The target is UPF0435 protein GTNG_0390 from Geobacillus thermodenitrificans.

Target sequence: MDLSKRSAENVEYMIEQLKQKLKVMNFDALKPSHFSEEWYDELKDIYEMVMKRETFSPSEMQAIVEELGNLRKK

Starting antibody Fv, with each chain numbered sequentially: VH: EVQLVQSGAEVKKPGSSVKVSCKASGYTFFGHGISWVRQAPGQGLEWMGEILIRNGKTYYAQKFQGRVTITADESTSTAYMELSSLRSEDTAVYYCARLIKPRFSGIDYWGQGTLVTVSS VL: NFMLTQPHSVSESPGKTVTISCTRSSGSIGDQLVQWYQQRPGSAPTTVIYRDTQRPSGVPDRFSGSIDSSSNSASLTISGLKTEDEADYYCQSYDLSVRTPVFGGGTKLTVL

In silico complex, binder last:
Amino acid sequence: MDLSKRSAENVEYMIEQLKQKLKVMNFDALKPSHFSEEWYDELKDIYEMVMKRETFSPSEMQAIVEELGNLRKK
Amino acid sequence: EVQLVQSGAEVKKPGSSVKVSCKASGYTFFGHGISWVRQAPGQGLEWMGEILIRNGKTYYAQKFQGRVTITADESTSTAYMELSSLRSEDTAVYYCARLIKPRFSGIDYWGQGTLVTVSS
Amino acid sequence: NFMLTQPHSVSESPGKTVTISCTRSSGSIGDQLVQWYQQRPGSAPTTVIYRDTQRPSGVPDRFSGSIDSSSNSASLTISGLKTEDEADYYCQSYDLSVRTPVFGGGTKLTVL
């Protein structure tokens, strides 16, 4: 997947990969339809940060989920 | 042409409070956050806290928890920082700044600064 | 909780190149993005590098940012130094575990 291209397909891909990586969350309210291409680069920043590390502490995990929530459409 | 214009310098007595305003223009205020950073004379930059305009969430440095309150008025595109129980070591220039999203990415635009002098 | 350590001061002649380091005390420098701020005497800071390597519009291409995993540091490099580059420079990163930005202590650049 070439994430250098801004697209709805790549938004969906990044959200699905993040959901798989962050399985320890007890709620899965993250849906691709809640995210637009408006914040594509910002979502990609979070995606890359998450995918380069193997593990996260509970507080780090909570911070990631919170910031994903801040990028959602209203 | 993003601009952050802050209120003017203030002289305060110990034990009082100060409220600094930060009026934003040139961008969609709702879509970004505002961070507050201070600088004591001859010292480095010290983060105080920030607010996300879209949802009103605030984050405070532990050092200032309980003394600082950050608010925003979307209708006027203005953020505010109030620091209470002032002491002489609170003498500093206070900056507002626009957050790059996500919060992890830092600041892209800075206000001109507001000097607050706390003296007896 | 980590610190970012910068040299207190650096100096170099006009036309030369200077590099300002920003070393992370624990965890990896590559874990979070690094910004650089320039503050000329008596002025507000301005952003000269964000997201490790990106220049805001209006910042000359003689300013560049880099990350070195082996020394666990970020660097700001300024080539073709001009007297107007004399300023304090701050690096900034983010501590995800406590949701707090972390600033370096700053470096005074003197152009002699």

Every structure and binding outcome here comes from computation, and nothing has been measured.

What happens with heavy F30Y and light L33Y, when F30 only grazes target K74 and L33 has no lasting contact? The pair is predicted to be harmless, with no gain, and is not kept. Heavy Y30 brushes target E38, and light Y33 skims target D45, E48, M49 and K52, perhaps too lightly to matter.

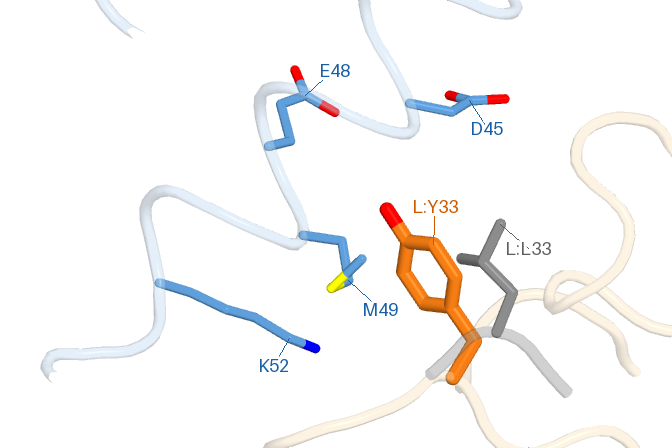
Light L33Y near target D45, E48, M49 and K52, with the old side chain gray, the new one orange and target residues blue. The close-ups each come from a single predicted structure, whose polar contacts are dashed; some don't hold up in repeat predictions, and the text doesn't count them.

What if light L33Y is paired instead with heavy G31R, at a glycine that just reaches target W39? This mutant outperforms the start in silico, and both mutations are kept. Heavy R31 lies against target W39, hydrogen-bonds to the E38 backbone and forms a salt bridge with E42. Light Y33 still makes only faint contact, while light D52 gains a salt bridge to target K52. A long, positive side chain plausibly suits the acidic patch around W39, though neither mutation is tested alone.

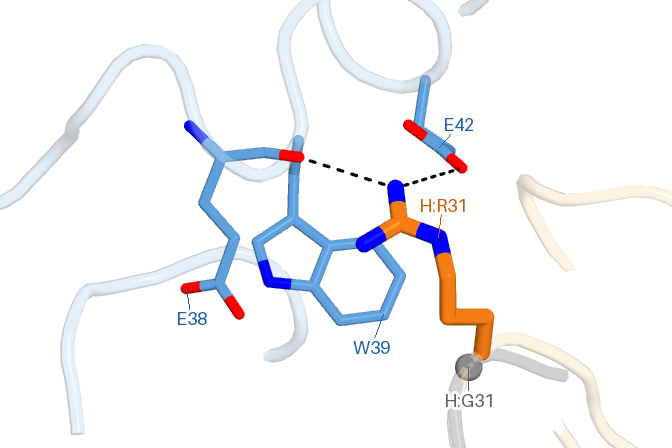
Heavy G31R with target E38, W39 and E42, the old binder overlaid on the new pose.

Heavy K101 rests against target E42, while light R99 touches target Q62 and A63 and pairs with E66. How do heavy K101Y and light R99T fare? Together they are a predicted gain and join the best design so far. Heavy Y101 meets target W39, E42 and L71 and hydrogen-bonds to the N70 backbone, while light T99 retains only target A63. The ring's broader contact may outweigh the lost salt bridge, but the two effects cannot be separated.

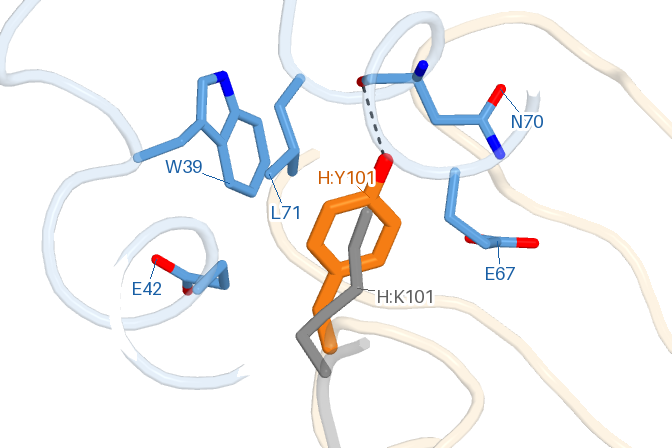
Heavy K101Y among target W39, E42, E67, N70 and L71.

What does heavy P102T do, in the stretch of CDR-H3 that sits on target E42, D45 and I46? It is predicted to be helpful and is carried forward. T102 contacts target E42, I46 and E67, and heavy F104 now reaches target I64. Heavy Y101 shifts from target W39, N70 and L71 to D41 and D45. Removing proline's backbone constraint may let the loop settle better against the helices.

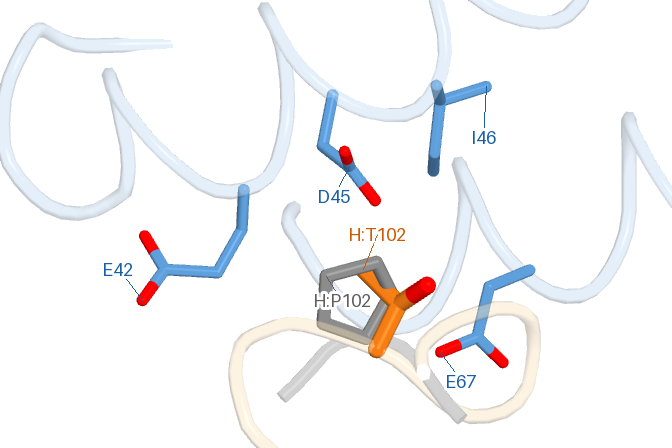
Heavy P102T beside target E42, D45, I46 and E67.

Light R51 forms salt bridges with target D45 and E48, so what follows from light R51T? The ranking hardly moves, and R51 stays. T51 only grazes target D45, but light Y33 now touches that residue and hydrogen-bonds to the backbones of target D45 and M49, which may compensate.

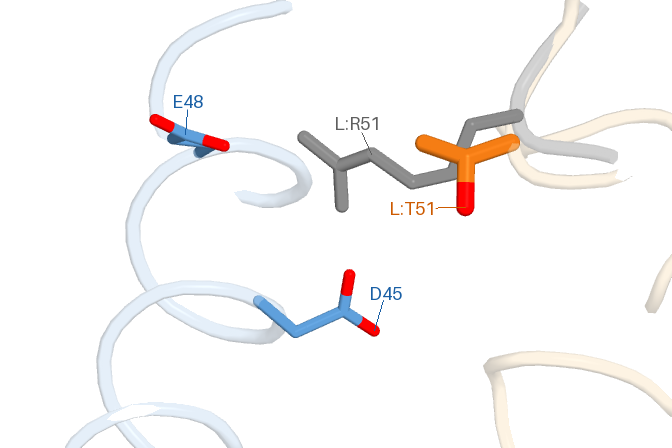
Light R51T with target D45 and E48.

How about heavy K57Q, at a CDR-H2 lysine that hydrogen-bonds to target N70? It is expected neither to help nor to hurt, and is set aside. Q57 makes only glancing contact with N70. The lysine's bond is probably dispensable because several neighbors in the loop also engage that target residue.

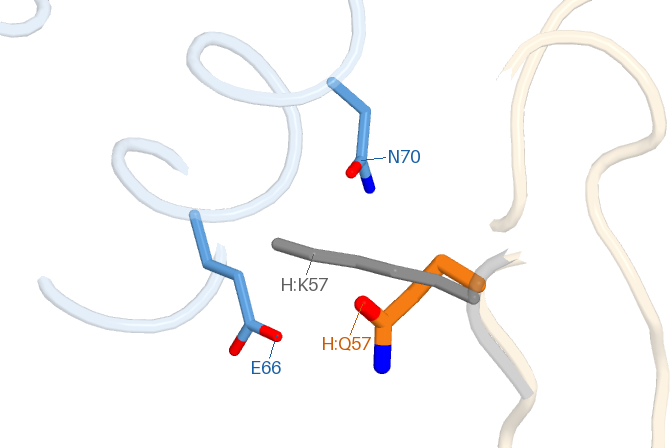
Heavy K57Q near target E66 and N70.

Suppose the same lysine changes through heavy K57Y, alongside heavy R103K, whose arginine holds target E67 by packing, a salt bridge and a backbone hydrogen bond. Where does this mutant rank? About level with the best design so far, which stands. K103 keeps the packing and backbone bond but pairs its charge with target E66. Y57 scarcely reaches target N70, and heavy Y59 loses target E66. Either positive residue seems to suit this acidic stretch of helix.

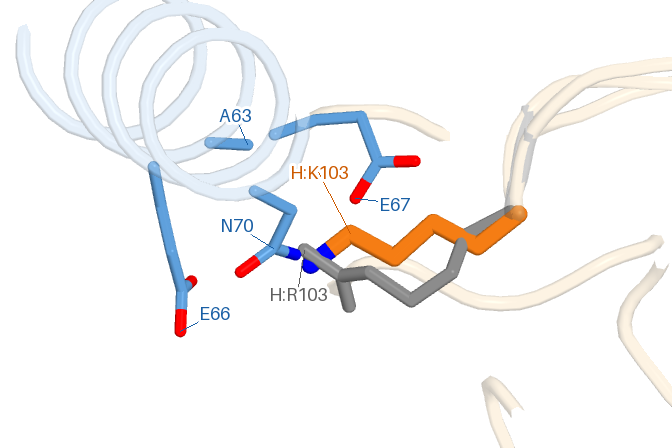
Heavy R103K with target A63, E66, E67 and N70.

Heavy F30 and R31 both lean on target W39, and R31 also bonds to the target's E38 backbone and E42. What comes of heavy F30Y with heavy R31K? They are predicted to be neutral, and neither is retained. K31 preserves the W39 and E38 contacts without the E42 salt bridge, while Y30 adds a hydrogen bond to E38, possibly an even trade.

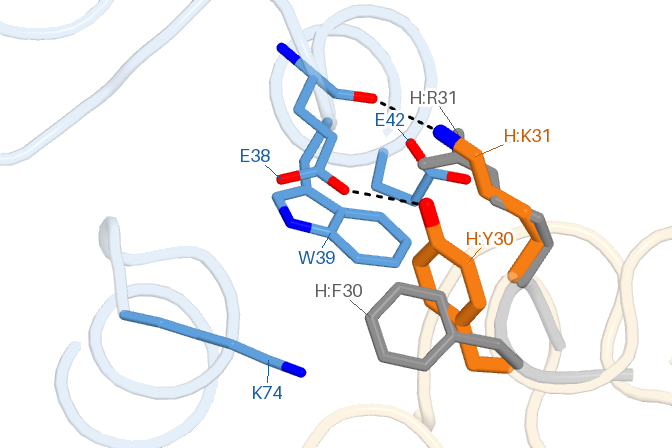
Heavy R31K and F30Y near target E38, W39, E42 and K74.

And if that arginine undergoes heavy R31Q, while light D31F replaces an aspartate salt-bridged to target R53? The mutant performs about the same in silico and is not adopted. Heavy Q31 still lies on target W39 and light F31 on target R53, though both salt bridges are gone. Those charge pairs may matter little, or new contacts from heavy F104 to target I46 and light S97 to target S59 may offset them.

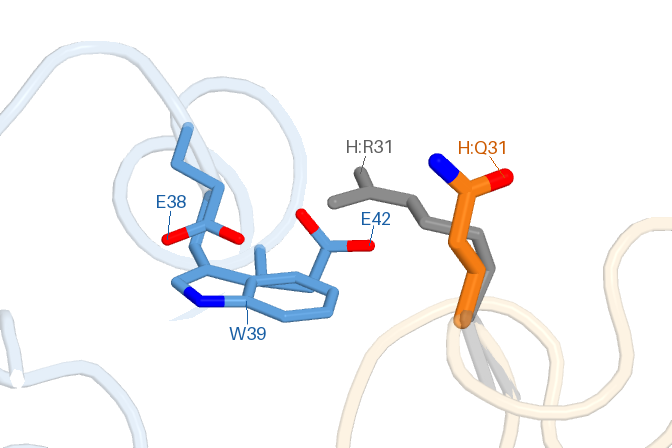
Heavy R31Q beside target E38, W39 and E42.

What is the effect of heavy R31V, again beside target E38, W39 and E42, combined with heavy Y101V, where the tyrosine covers target D41, E42 and D45? It is a predicted loss, so both are dropped. V101 touches the same residues as the tyrosine, but V31 only skims W39 and E42, and heavy T102 loses target E67. Valine may be too short to reach W39 as arginine, lysine and glutamine do, although either mutation could be responsible.

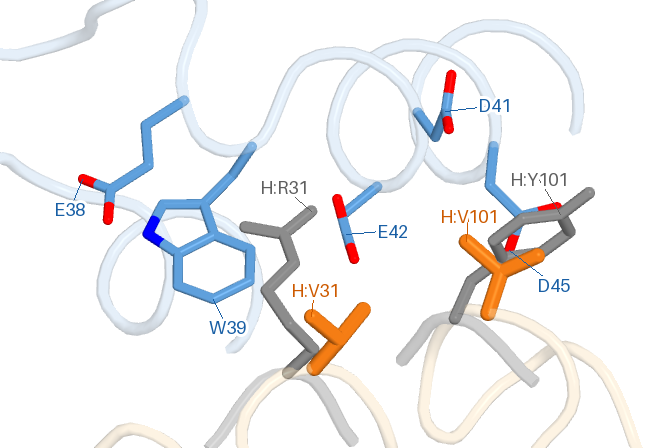
Heavy Y101V and R31V with target E38, W39, D41, E42 and D45.

By now light Y33 rests on target M49 and K52. What does removing its hydroxyl with light Y33F do? The change is predicted to be harmless but brings no gain, so tyrosine remains. F33 keeps both contacts and adds target E48, suggesting that the ring is enough here.

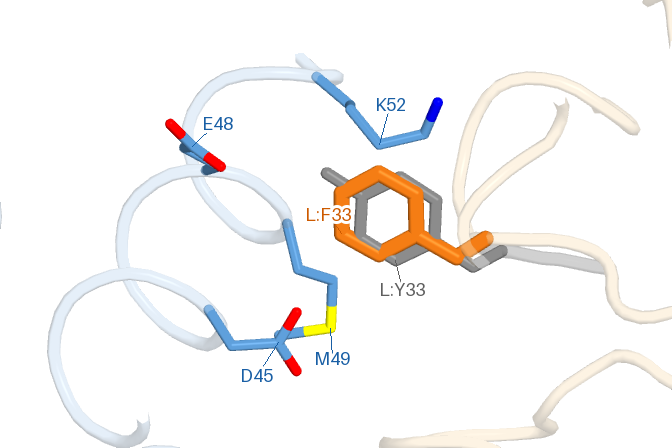
Light Y33F next to target D45, E48, M49 and K52.

Heavy Y59 lies against target E66 and hydrogen-bonds to both E66 and N70. How does heavy Y59Q compare? It ranks about the same and is left out. Q59 has no stable contact with the target, and heavy R103 loses its salt bridge to target E67. The contacts do not explain why this is tolerated.

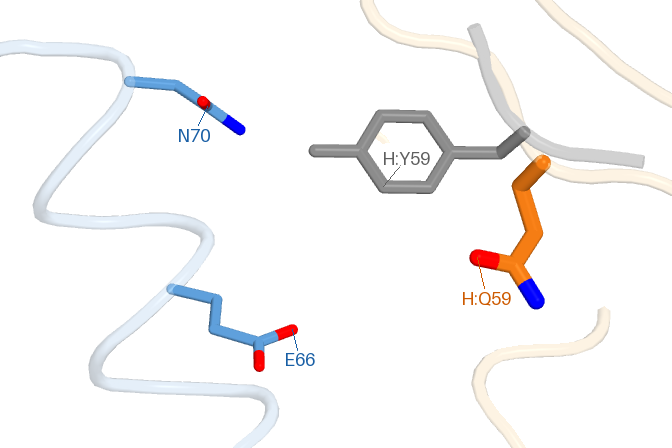
Heavy Y59Q with target E66 and N70.

What about heavy K57S, at the lysine bonded to target N70, together with light L96H, at a CDR-L3 leucine nestled against target M49, E60 and I64? This mutant ranks far worse and is discarded. Heavy S57 only brushes N70. Light H96 touches and hydrogen-bonds to E60 but leaves M49 and I64, and heavy R103 loses its backbone bond to target E67. Since other replacements at heavy 57 are tolerated, lost hydrophobic contact at light 96 is the likelier cause, though it is not isolated.

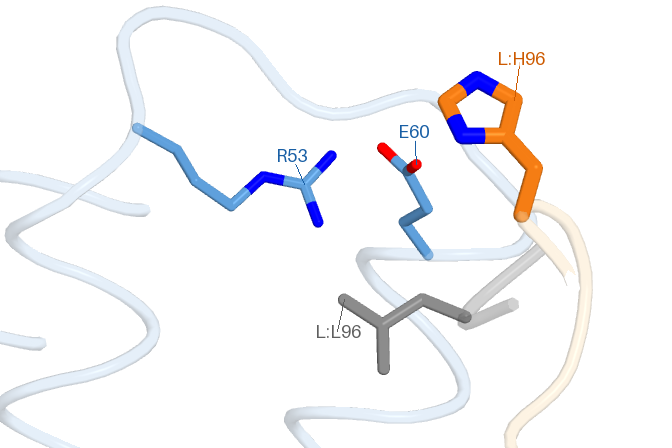
Light L96H with target R53 and E60, the old binder overlaid on the new pose.

Light G30 hydrogen-bonds to target K52 through its own backbone. What does light G30R bring? Neither a predicted gain nor a loss, so glycine stays. R30 makes the same bond and no further contact, as might be expected for an interaction that needs no side chain.

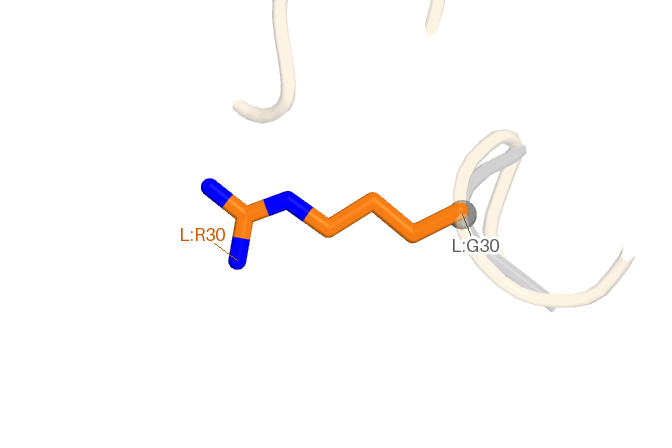
Light G30R, with no target residue near enough to draw.

How does the design respond to heavy F30Q and heavy Y101R, which replace the ring on target W39 and the ring on target D41, E42 and D45? Its ranking is essentially unchanged, and neither is taken up. Q30 largely leaves W39, while R101 keeps the tyrosine's partners and forms a salt bridge with D45. That charge pair may balance the losses, which include the hydrogen bond from heavy S105 to target D45.

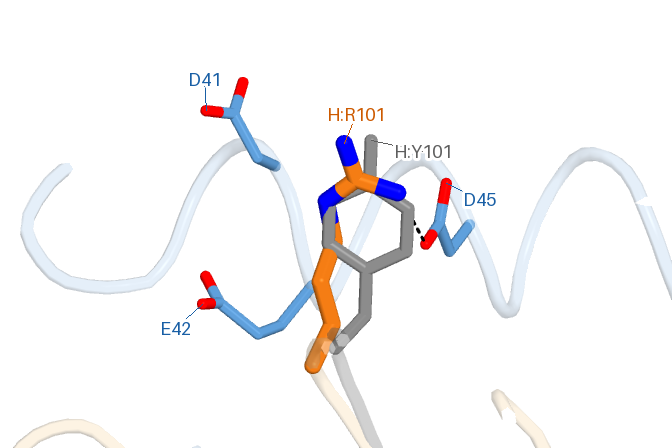
Heavy Y101R beside target D41, E42 and D45.

With heavy R103 bonded to target E67 and light L96 on target M49, E60 and I64, what do heavy R103Y and light L96E do? They are expected to hurt badly and are rejected. Heavy Y103 hardly meets E67, light E96 only skirts target R53, S57, S59 and E60, and CDR-H2 loses hydrogen bonds to target N70. A glutamate near E60 probably brings repulsion to a partly hydrophobic site, while tyrosine gives up the charge pairing with E67. Their separate costs are unknown.

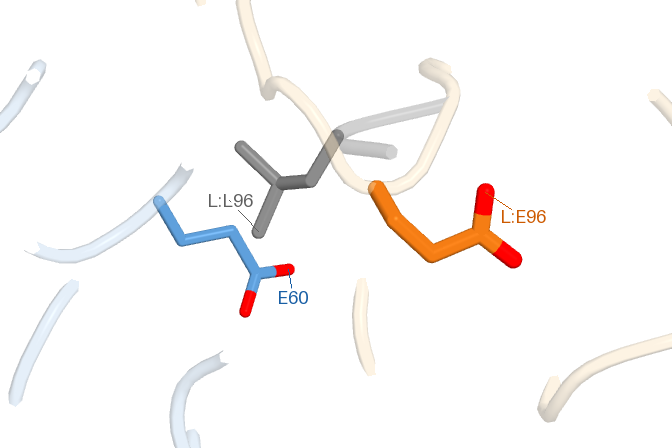
Light L96E with target E60, the old binder overlaid on the new pose.

The best design overall carries heavy G31R, K101Y and P102T with light L33Y and R99T. It ranks far better than the start, and its interface is predicted with confidence.

Final sequence: VH: EVQLVQSGAEVKKPGSSVKVSCKASGYTFFRHGISWVRQAPGQGLEWMGEILIRNGKTYYAQKFQGRVTITADESTSTAYMELSSLRSEDTAVYYCARLIYTRFSGIDYWGQGTLVTVSS VL: NFMLTQPHSVSESPGKTVTISCTRSSGSIGDQYVQWYQQRPGSAPTTVIYRDTQRPSGVPDRFSGSIDSSSNSASLTISGLKTEDEADYYCQSYDLSVTTPVFGGGTKLTVL

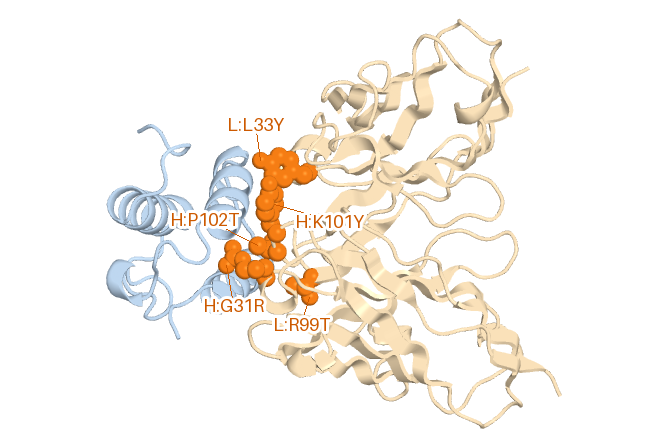
The whole final complex, with the target pale blue, the binder pale orange and side chains that differ from the start as orange spheres.

The predictions favor a binder that covers the hydrophobic residues of this target's helices and meets the surrounding acids with positive or polar groups. CDR-H3 is central: threonine outranks proline at heavy 102, heavy F104 covers target M49, A63 and I64, and arginine or lysine at heavy 103 faces target E66 and E67. Tyrosine or arginine fits heavy 101, along target D41, E42 and D45. On the flanks, the favored designs have a long side chain at heavy 31 to reach target W39, an aromatic ring at light 33 against target M49 and K52, and leucine at light 96 against target M49 and I64.

Individual polar contacts from heavy 57 and 59 and light 31, 51 and 99 appear negotiable. The predictions argue against a polar or acidic residue at light 96, losing the positive side chain at heavy 103, and shortening heavy 31 and 101 to valine, with the caution that each warning rests on paired mutations.